# Fitting an antibody to a bacterial cold-shock protein

The target is a bacterial cold-shock protein, from a family of small proteins that bind single-stranded nucleic acids.

Target sequence: MKIGQVKWFNDAKGYGFIVADGEDTDVFVHFSQIVMDGFRTLKEGMRVQFEPQQHDRGVMALQVQVLDDAINAIN

Starting antibody Fv: VH: QVQLQESGPGLVKPSETLSLTCTVSGFIVGDHDWHWVRQAPGKGLEWLGVIRKGGKTKYNTPFTSRLTISVDTSKNQFSLKLSSVTAADTAVYYCARDDQGSLDHWGQGTLVTVSS VL: EIVLTQSPDFQSVTPKEKVTITCRASQSTFNQIHWYQQKPDQSPKLLIKHDDELESGIPSRFSGSGSGTDFTLTINSLEAEDAATYYCQQNPLFRTTFGQGTKLEIK

Folding the sequences together gives this model.
Amino acid sequence: MKIGQVKWFNDAKGYGFIVADGEDTDVFVHFSQIVMDGFRTLKEGMRVQFEPQQHDRGVMALQVQVLDDAINAIN
Amino acid sequence: QVQLQESGPGLVKPSETLSLTCTVSGFIVGDHDWHWVRQAPGKGLEWLGVIRKGGKTKYNTPFTSRLTISVDTSKNQFSLKLSSVTAADTAVYYCARDDQGSLDHWGQGTLVTVSS
Amino acid sequence: EIVLTQSPDFQSVTPKEKVTITCRASQSTFNQIHWYQQKPDQSPKLLIKHDDELESGIPSRFSGSGSGTDFTLTINSLEAEDAATYYCQQNPLFRTTFGQGTKLEIK
């Protein structure tokens, strides 16, 4: 599992990229890998947790979960 | 309104360092990714490198030993230094903004000639 | 490394005709293709981003299509002002790559 920040996400195309913490490589994210209720989307600057998968086309993010939305407010 | 403007010496002697600055208005330089691209006379576009939000850089392989790209947030500028130049480095140099992988804003370009 | 190969290198074209320029990637990536127009002594100008999305202010006679390794730029009814060099671009793994260019001239 890695943590990163959403670089951008295009709702019309259903994909975007994450920048993993401590790395200089974009990680591809498809909307089908976003774990959330309702419309699956991301916004620039969101912090996310994901499982990286190596492909011949690059690194893909699996099981992307948005972090930090209201974690402290829950406690 | 967005504007990118390249500036620097138009003539550089062989073996010296080519130094260019891109002045950015309409964006905060620290919030975006920025590219340098060059074009030799009569030739196509050649990507040199990028400085990413947060300061990390990626350089085109032939230039990794000679190229430095940096940001000056106080002046809202980013810069290129290319060391040990030869006549092969004569080109028009462009700065550009990255927006989701495309280069949506370009400077006017500045011709740099490497000649004795 | 990804190589983008454009076809043709050069084409002499007639106004009002449909023109198609192709861009072939040496391998498929997750990144999309972007297209630029460059007129003599001018900076490149973004026309199409993300395979098929028209940039603001660009005439609707321009369109993009394709997937995988094969992409096209189409000019539906060529105008004299469209005489220029066209480049495709992609940025796999943060490395930007340009095609070699396609020069269009008016007959």

The site spans strands bearing the aromatic residues Trp8, Tyr15, Phe17 and Phe28. Around them lie positive charges at Lys7, Lys13 and Arg57, and an acidic loop running from Glu23 to Asp26.

Binder residues are always labelled heavy or light, and all others belong to the target. Numbering is sequential along each chain. Each round modifies the incumbent, the best design so far. All structures here are computer predictions, and the outcomes are calculated from their interfaces rather than measured.

## Round 1: light T29G

True or false: light T29G would cost the binder some of its binding.

Result: True, a large loss is predicted.

Light Thr29, in CDR-L1, only grazes Arg57, yet with glycine the binder cannot be placed reliably. That slight contact hardly explains the loss; glycine may make the loop too flexible.

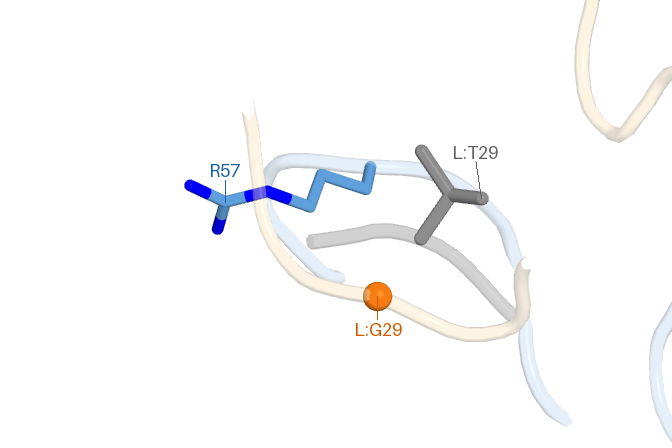
Light T29G near Arg57, with the old side chain in gray, the new in orange and target residues in blue. These views use one predicted model apiece and draw its polar contacts as dashes; the discussion ignores those that don't recur across predictions.

## Round 2: heavy K56Y

Does heavy K56Y strengthen or weaken the complex?

Result: It weakens the modelled complex.

Heavy Lys56, in CDR-H2, rests against Asp24. The tyrosine variant has no dependable bound structure, but removing a positive charge beside an acidic loop is a plausible cost.

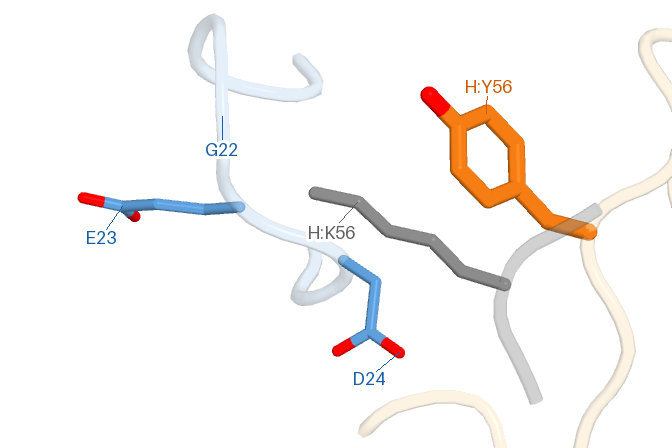
Heavy K56Y beside Gly22, Glu23 and Asp24.

## Round 3: light T29I + Q32D

Does light T29I + Q32D affect binding?

Result: It seems to: predicted binding weakens.

In CDR-L1, light Thr29 brushes Arg57, while light Gln32 lies against Tyr15 and hydrogen-bonds to it. The variant's placement is uncertain, and neither substitution can be blamed alone. The starting design remains the incumbent.

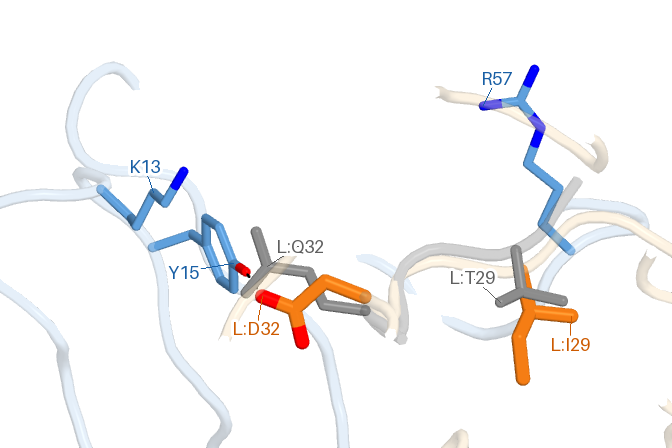
Light T29I + Q32D with Lys13, Tyr15 and Arg57.

## Round 4: heavy K56R + G101D

Does heavy K56R + G101D hurt or help binding?

Result: It helps greatly in the prediction, and the pair is carried forward.

Heavy Arg56 forms a salt bridge with Asp24, where lysine merely packed. In CDR-H3, heavy Gly101 scarcely reached Trp8; aspartate hydrogen-bonds to it and pairs with Lys7, despite sitting near the like-charged Asp26.

Elsewhere, light Ser28, light Thr29 and light Phe30 gain hydrogen bonds to Arg57. Losses include the salt bridge from heavy Asp33 to Lys7 and the hydrogen bond from light Gln32 to Tyr15. Better charge pairing probably contributes, though the credit cannot be divided between the substitutions.

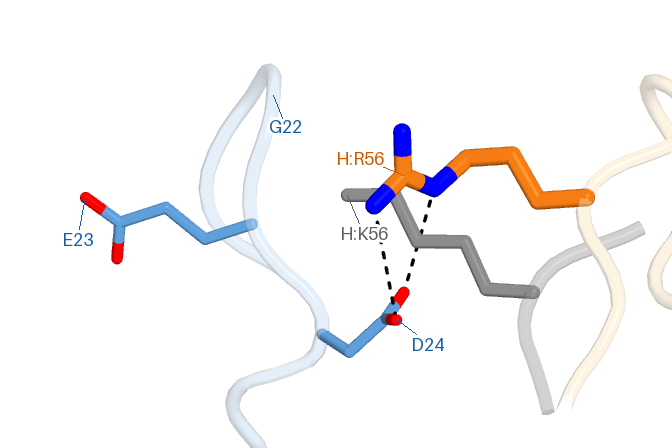
Heavy K56R beside Gly22, Glu23 and Asp24.

## Round 5: light L93Y

True or false: light L93Y would sacrifice some binding.

Result: False; predicted binding is retained, and the incumbent stays.

At this CDR-L3 position, leucine and tyrosine both nestle against Thr25 and Asp26 and hydrogen-bond to Asp26 through their backbone. The ring appears to add little.

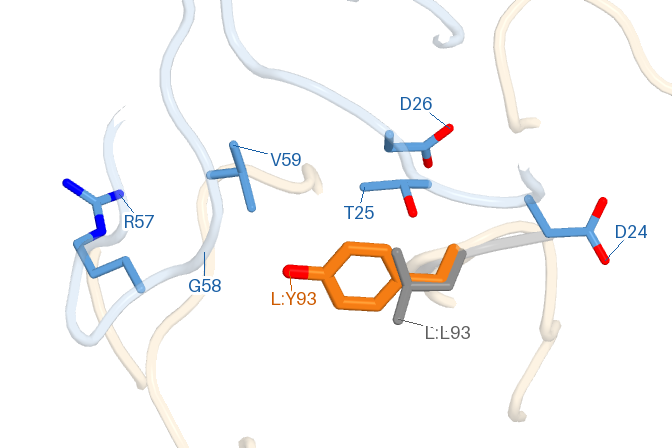
Light L93Y with Asp24, Thr25, Asp26 and Arg57.

## Round 6: light Q32V

Does light Q32V make the complex stronger or weaker?

Result: Neither, as modelled, so the incumbent stands.

Light Gln32 contacts Trp8 and Tyr15, whereas valine meets Phe17. Light His50 gains a hydrogen bond to Asn10, but heavy Arg52 and heavy Arg56 lose their salt bridges to Asp24. Gains and losses may cancel.

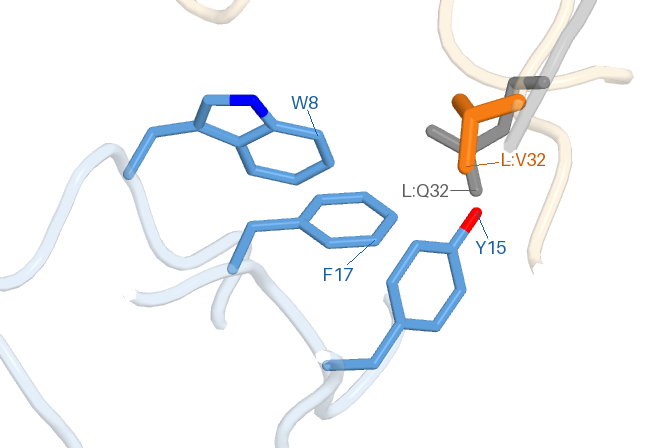
Light Q32V among Trp8, Tyr15 and Phe17.

## Round 7: heavy D101L

Does heavy D101L change how the antibody binds?

Result: It seems to: computed binding weakens sharply.

Leucine can reproduce neither the salt bridge from heavy Asp101 to Lys7 nor its hydrogen bond to Trp8, and no convincing complex emerges. Despite the neighboring aromatic ring, this spot apparently prefers a carboxylate to a hydrophobic group.

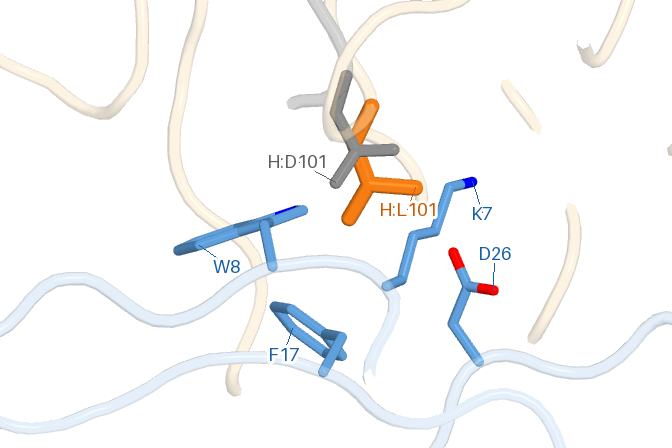
Heavy D101L with Lys7, Trp8, Phe17 and Asp26.

## Round 8: light E53W + F94R

Is binding hurt or helped by light E53W + F94R?

Result: Hurt, by a wide predicted margin.

In CDR-L2, light Trp53 touches Asn10, Ala12 and Lys13 but lacks glutamate's hydrogen bond to Asn10 and salt bridge to Lys13. In CDR-L3, light Arg94 gains a salt bridge to Asp24 but gives up phenylalanine's packing against Lys7 and Val19. Either trade, or both, could be responsible.

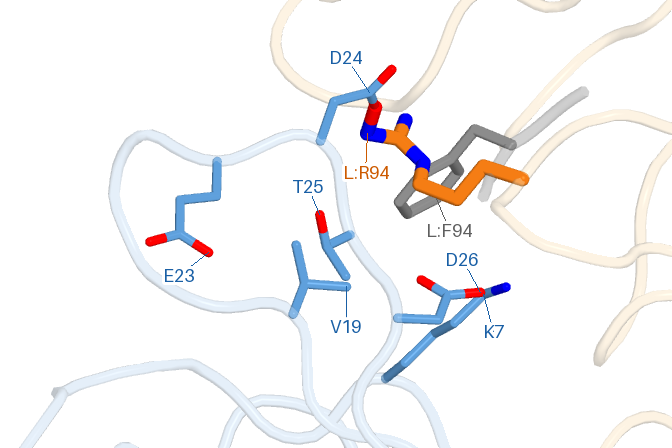
Light F94R with Lys7, Val19 and the loop from Glu23 to Asp26.

## Round 9: heavy R52Y + D101S

True or false: heavy R52Y + D101S would reduce binding.

Result: True, much of the predicted binding is lost.

Heavy Arg52, in CDR-H2, pairs with Asp24; tyrosine leans on Lys7 instead. Heavy Ser101 keeps the hydrogen bond to Trp8 but drops the salt bridge to Lys7, which heavy Asp33 picks up. The CDR-L1 hydrogen bonds to Arg57 also vanish. Removing the charges probably matters, though their effects are not separated.

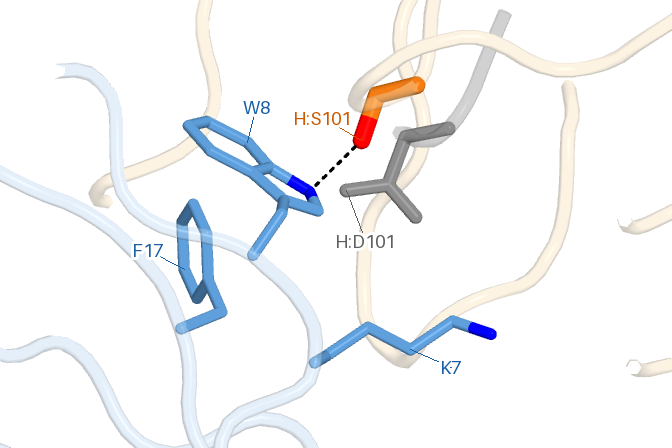
Heavy D101S with Lys7, Trp8 and Phe17.

## Round 10: light E53F

Does light E53F strengthen or weaken the complex?

Result: It is predicted to weaken it.

Phenylalanine still touches Lys13, but the salt bridge to it and the hydrogen bond to Asn10 are gone. With no accompanying substitution, this suggests that the polar contacts of light Glu53 matter in their own right.

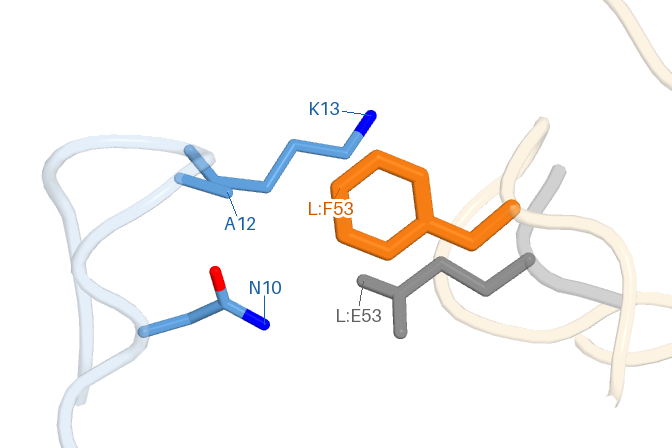
Light E53F beside Asn10, Ala12 and Lys13.

## Round 11: light T29G + P92K

Does light T29G + P92K have any effect on binding?

Result: Apparently so: modelled binding falls steeply.

Light Gly29 loses threonine's backbone hydrogen bond to Arg57, and light Ser28 loses its bond there too. In CDR-L3, light Pro92 only skims Asp26, and lysine makes just glancing contact with Asp26 and Arg57. Both substitutions could loosen their loops, and the glycine was already costly alone in the starting design.

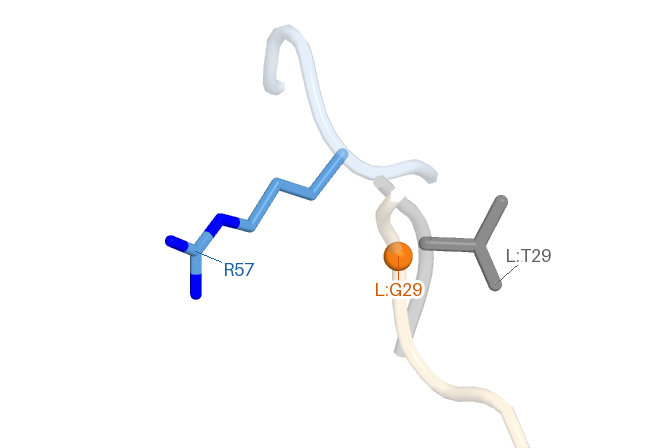
Light T29G next to Arg57.

## Round 12: light N91W

Does light N91W hurt or help?

Result: It hurts predicted binding severely.

Light Asn91, in CDR-L3, sits at the fringe of Lys7 and Asp26. Tryptophan adds a hydrogen bond to Asp26, but heavy Arg52 loses its salt bridge to Asp24, light Ser28 its bond to Arg57, and light Gln32 its contact with Trp8. The bulky ring may shift the surrounding interface.

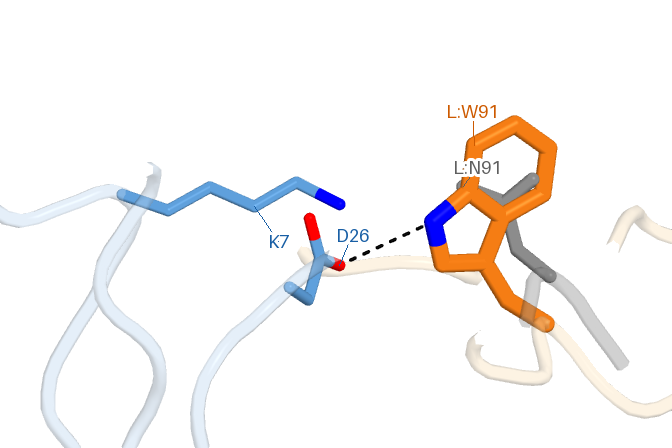
Light N91W with Lys7 and Asp26.

## Round 13: light S28D + Q32W

True or false: light S28D + Q32W would cost some binding.

Result: True, and the computed loss is large.

Light Ser28 hydrogen-bonds to Arg57, and light Gln32 sits against Trp8 and Tyr15. An acid near arginine and a ring among aromatics sound suitable, yet the variant finds no trustworthy binding arrangement, leaving the cause unresolved.

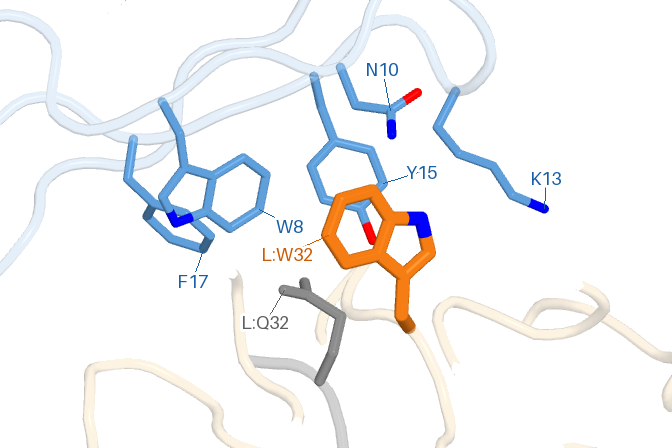
Light Q32W with Trp8, Asn10, Lys13, Tyr15 and Phe17.

## Round 14: light Q32P

Is the complex stronger or weaker with light Q32P?

Result: Stronger, as predicted by the model, and this variant becomes the incumbent.

Proline keeps the contact with Trp8 and releases Tyr15. Heavy Asp101 now packs against Trp8, light Asn31 meets Phe17, and light His50 hydrogen-bonds to Asn10, although light His50 and light Glu53 lose polar contacts with Lys13. Since valine made no difference here, proline's backbone constraint may matter more than its small size.

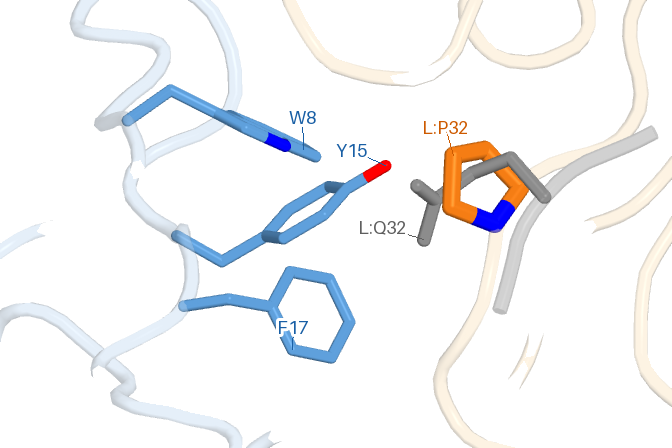
Light Q32P among Trp8, Tyr15 and Phe17.

## Round 15: light L93N

Does light L93N affect binding?

Result: It seems to: predicted binding improves, and the substitution is kept.

In the incumbent, light Leu93 simply rests on Thr25. Asparagine preserves that contact and adds hydrogen bonding with Asp26, involving the backbone of each residue. Light Asn31 also bonds to Asp26, heavy Arg52 reaches the backbone of Glu23, and light Pro32 meets Phe17. A small amide seems well matched to this polar loop.

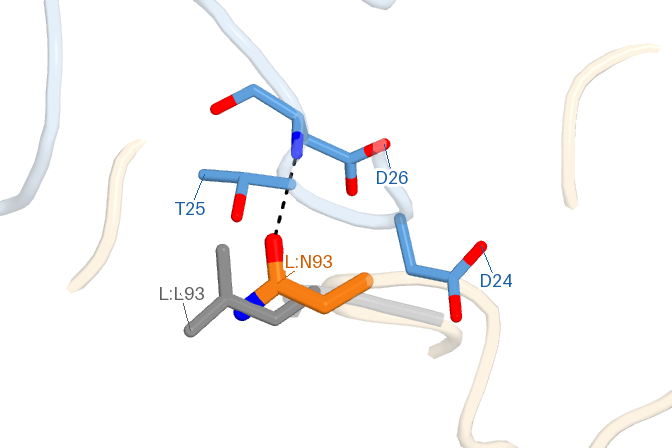
Light L93N beside Asp24, Thr25 and Asp26.

## Round 16: light F94W

Does light F94W hurt or help binding?

Result: Neither, in the prediction, so the incumbent stays.

Tryptophan covers Lys7, Val19 and Asp24, as phenylalanine does. Heavy Lys58 gains a salt bridge to Asp24, while heavy Arg52 loses its bond to Glu23. Either ring appears to serve.

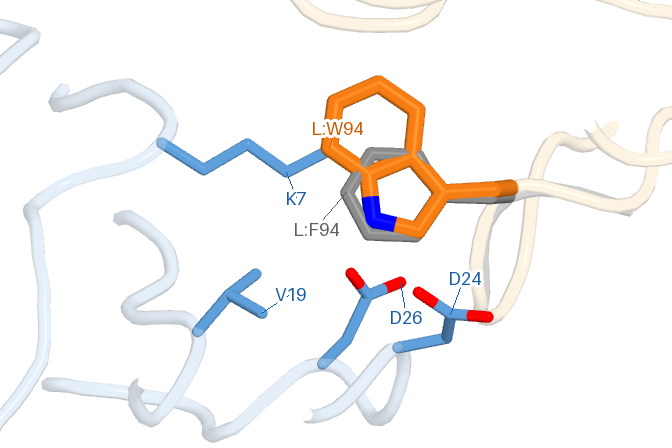
Light F94W with Lys7, Val19, Asp24 and Asp26.

## The best design

The best design carries heavy K56R + G101D and light Q32P + L93N. Its predicted binding is far better than the starting design's, and its interface is modelled with confidence.

Final sequence: VH: QVQLQESGPGLVKPSETLSLTCTVSGFIVGDHDWHWVRQAPGKGLEWLGVIRKGGRTKYNTPFTSRLTISVDTSKNQFSLKLSSVTAADTAVYYCARDDQDSLDHWGQGTLVTVSS VL: EIVLTQSPDFQSVTPKEKVTITCRASQSTFNPIHWYQQKPDQSPKLLIKHDDELESGIPSRFSGSGSGTDFTLTINSLEAEDAATYYCQQNPNFRTTFGQGTKLEIK

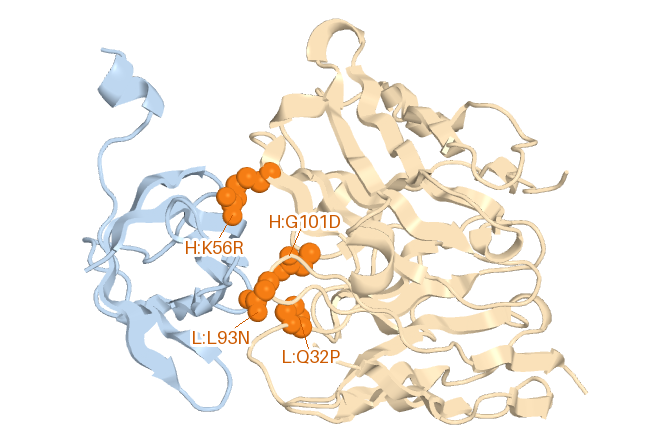
The final complex, with the target in pale blue, the binder in pale orange and side chains that differ from the start as orange spheres.

## What this target wants from a binder

On the heavy chain, the predictions favor complementary charges: heavy Arg52 and heavy Arg56 against Asp24, heavy Lys53 against Glu44, and heavy Asp101 engaging Lys7 and Trp8.

On the light chain, they favor a compact, constrained CDR-L1 over the aromatic face, with light Pro32 on Trp8 and Phe17, and light Ser28 and light Thr29 holding Arg57. Light Phe30 spreads across Phe17, Phe28, His55 and Met60, although, like heavy Lys53, it is never varied. Polar edges suit polar partners, with light Glu53 by Asn10 and Lys13 and light Asn93 by Asp26. An aromatic ring suits light position 94, over Lys7 and Val19.

The predictions disfavor glycine at light position 29, tryptophan at light position 91, and hydrophobic or aromatic replacements for the charges at heavy positions 56 and 101 and light position 53. A new local contact can accompany a worse design, so each substitution is best judged across the whole interface.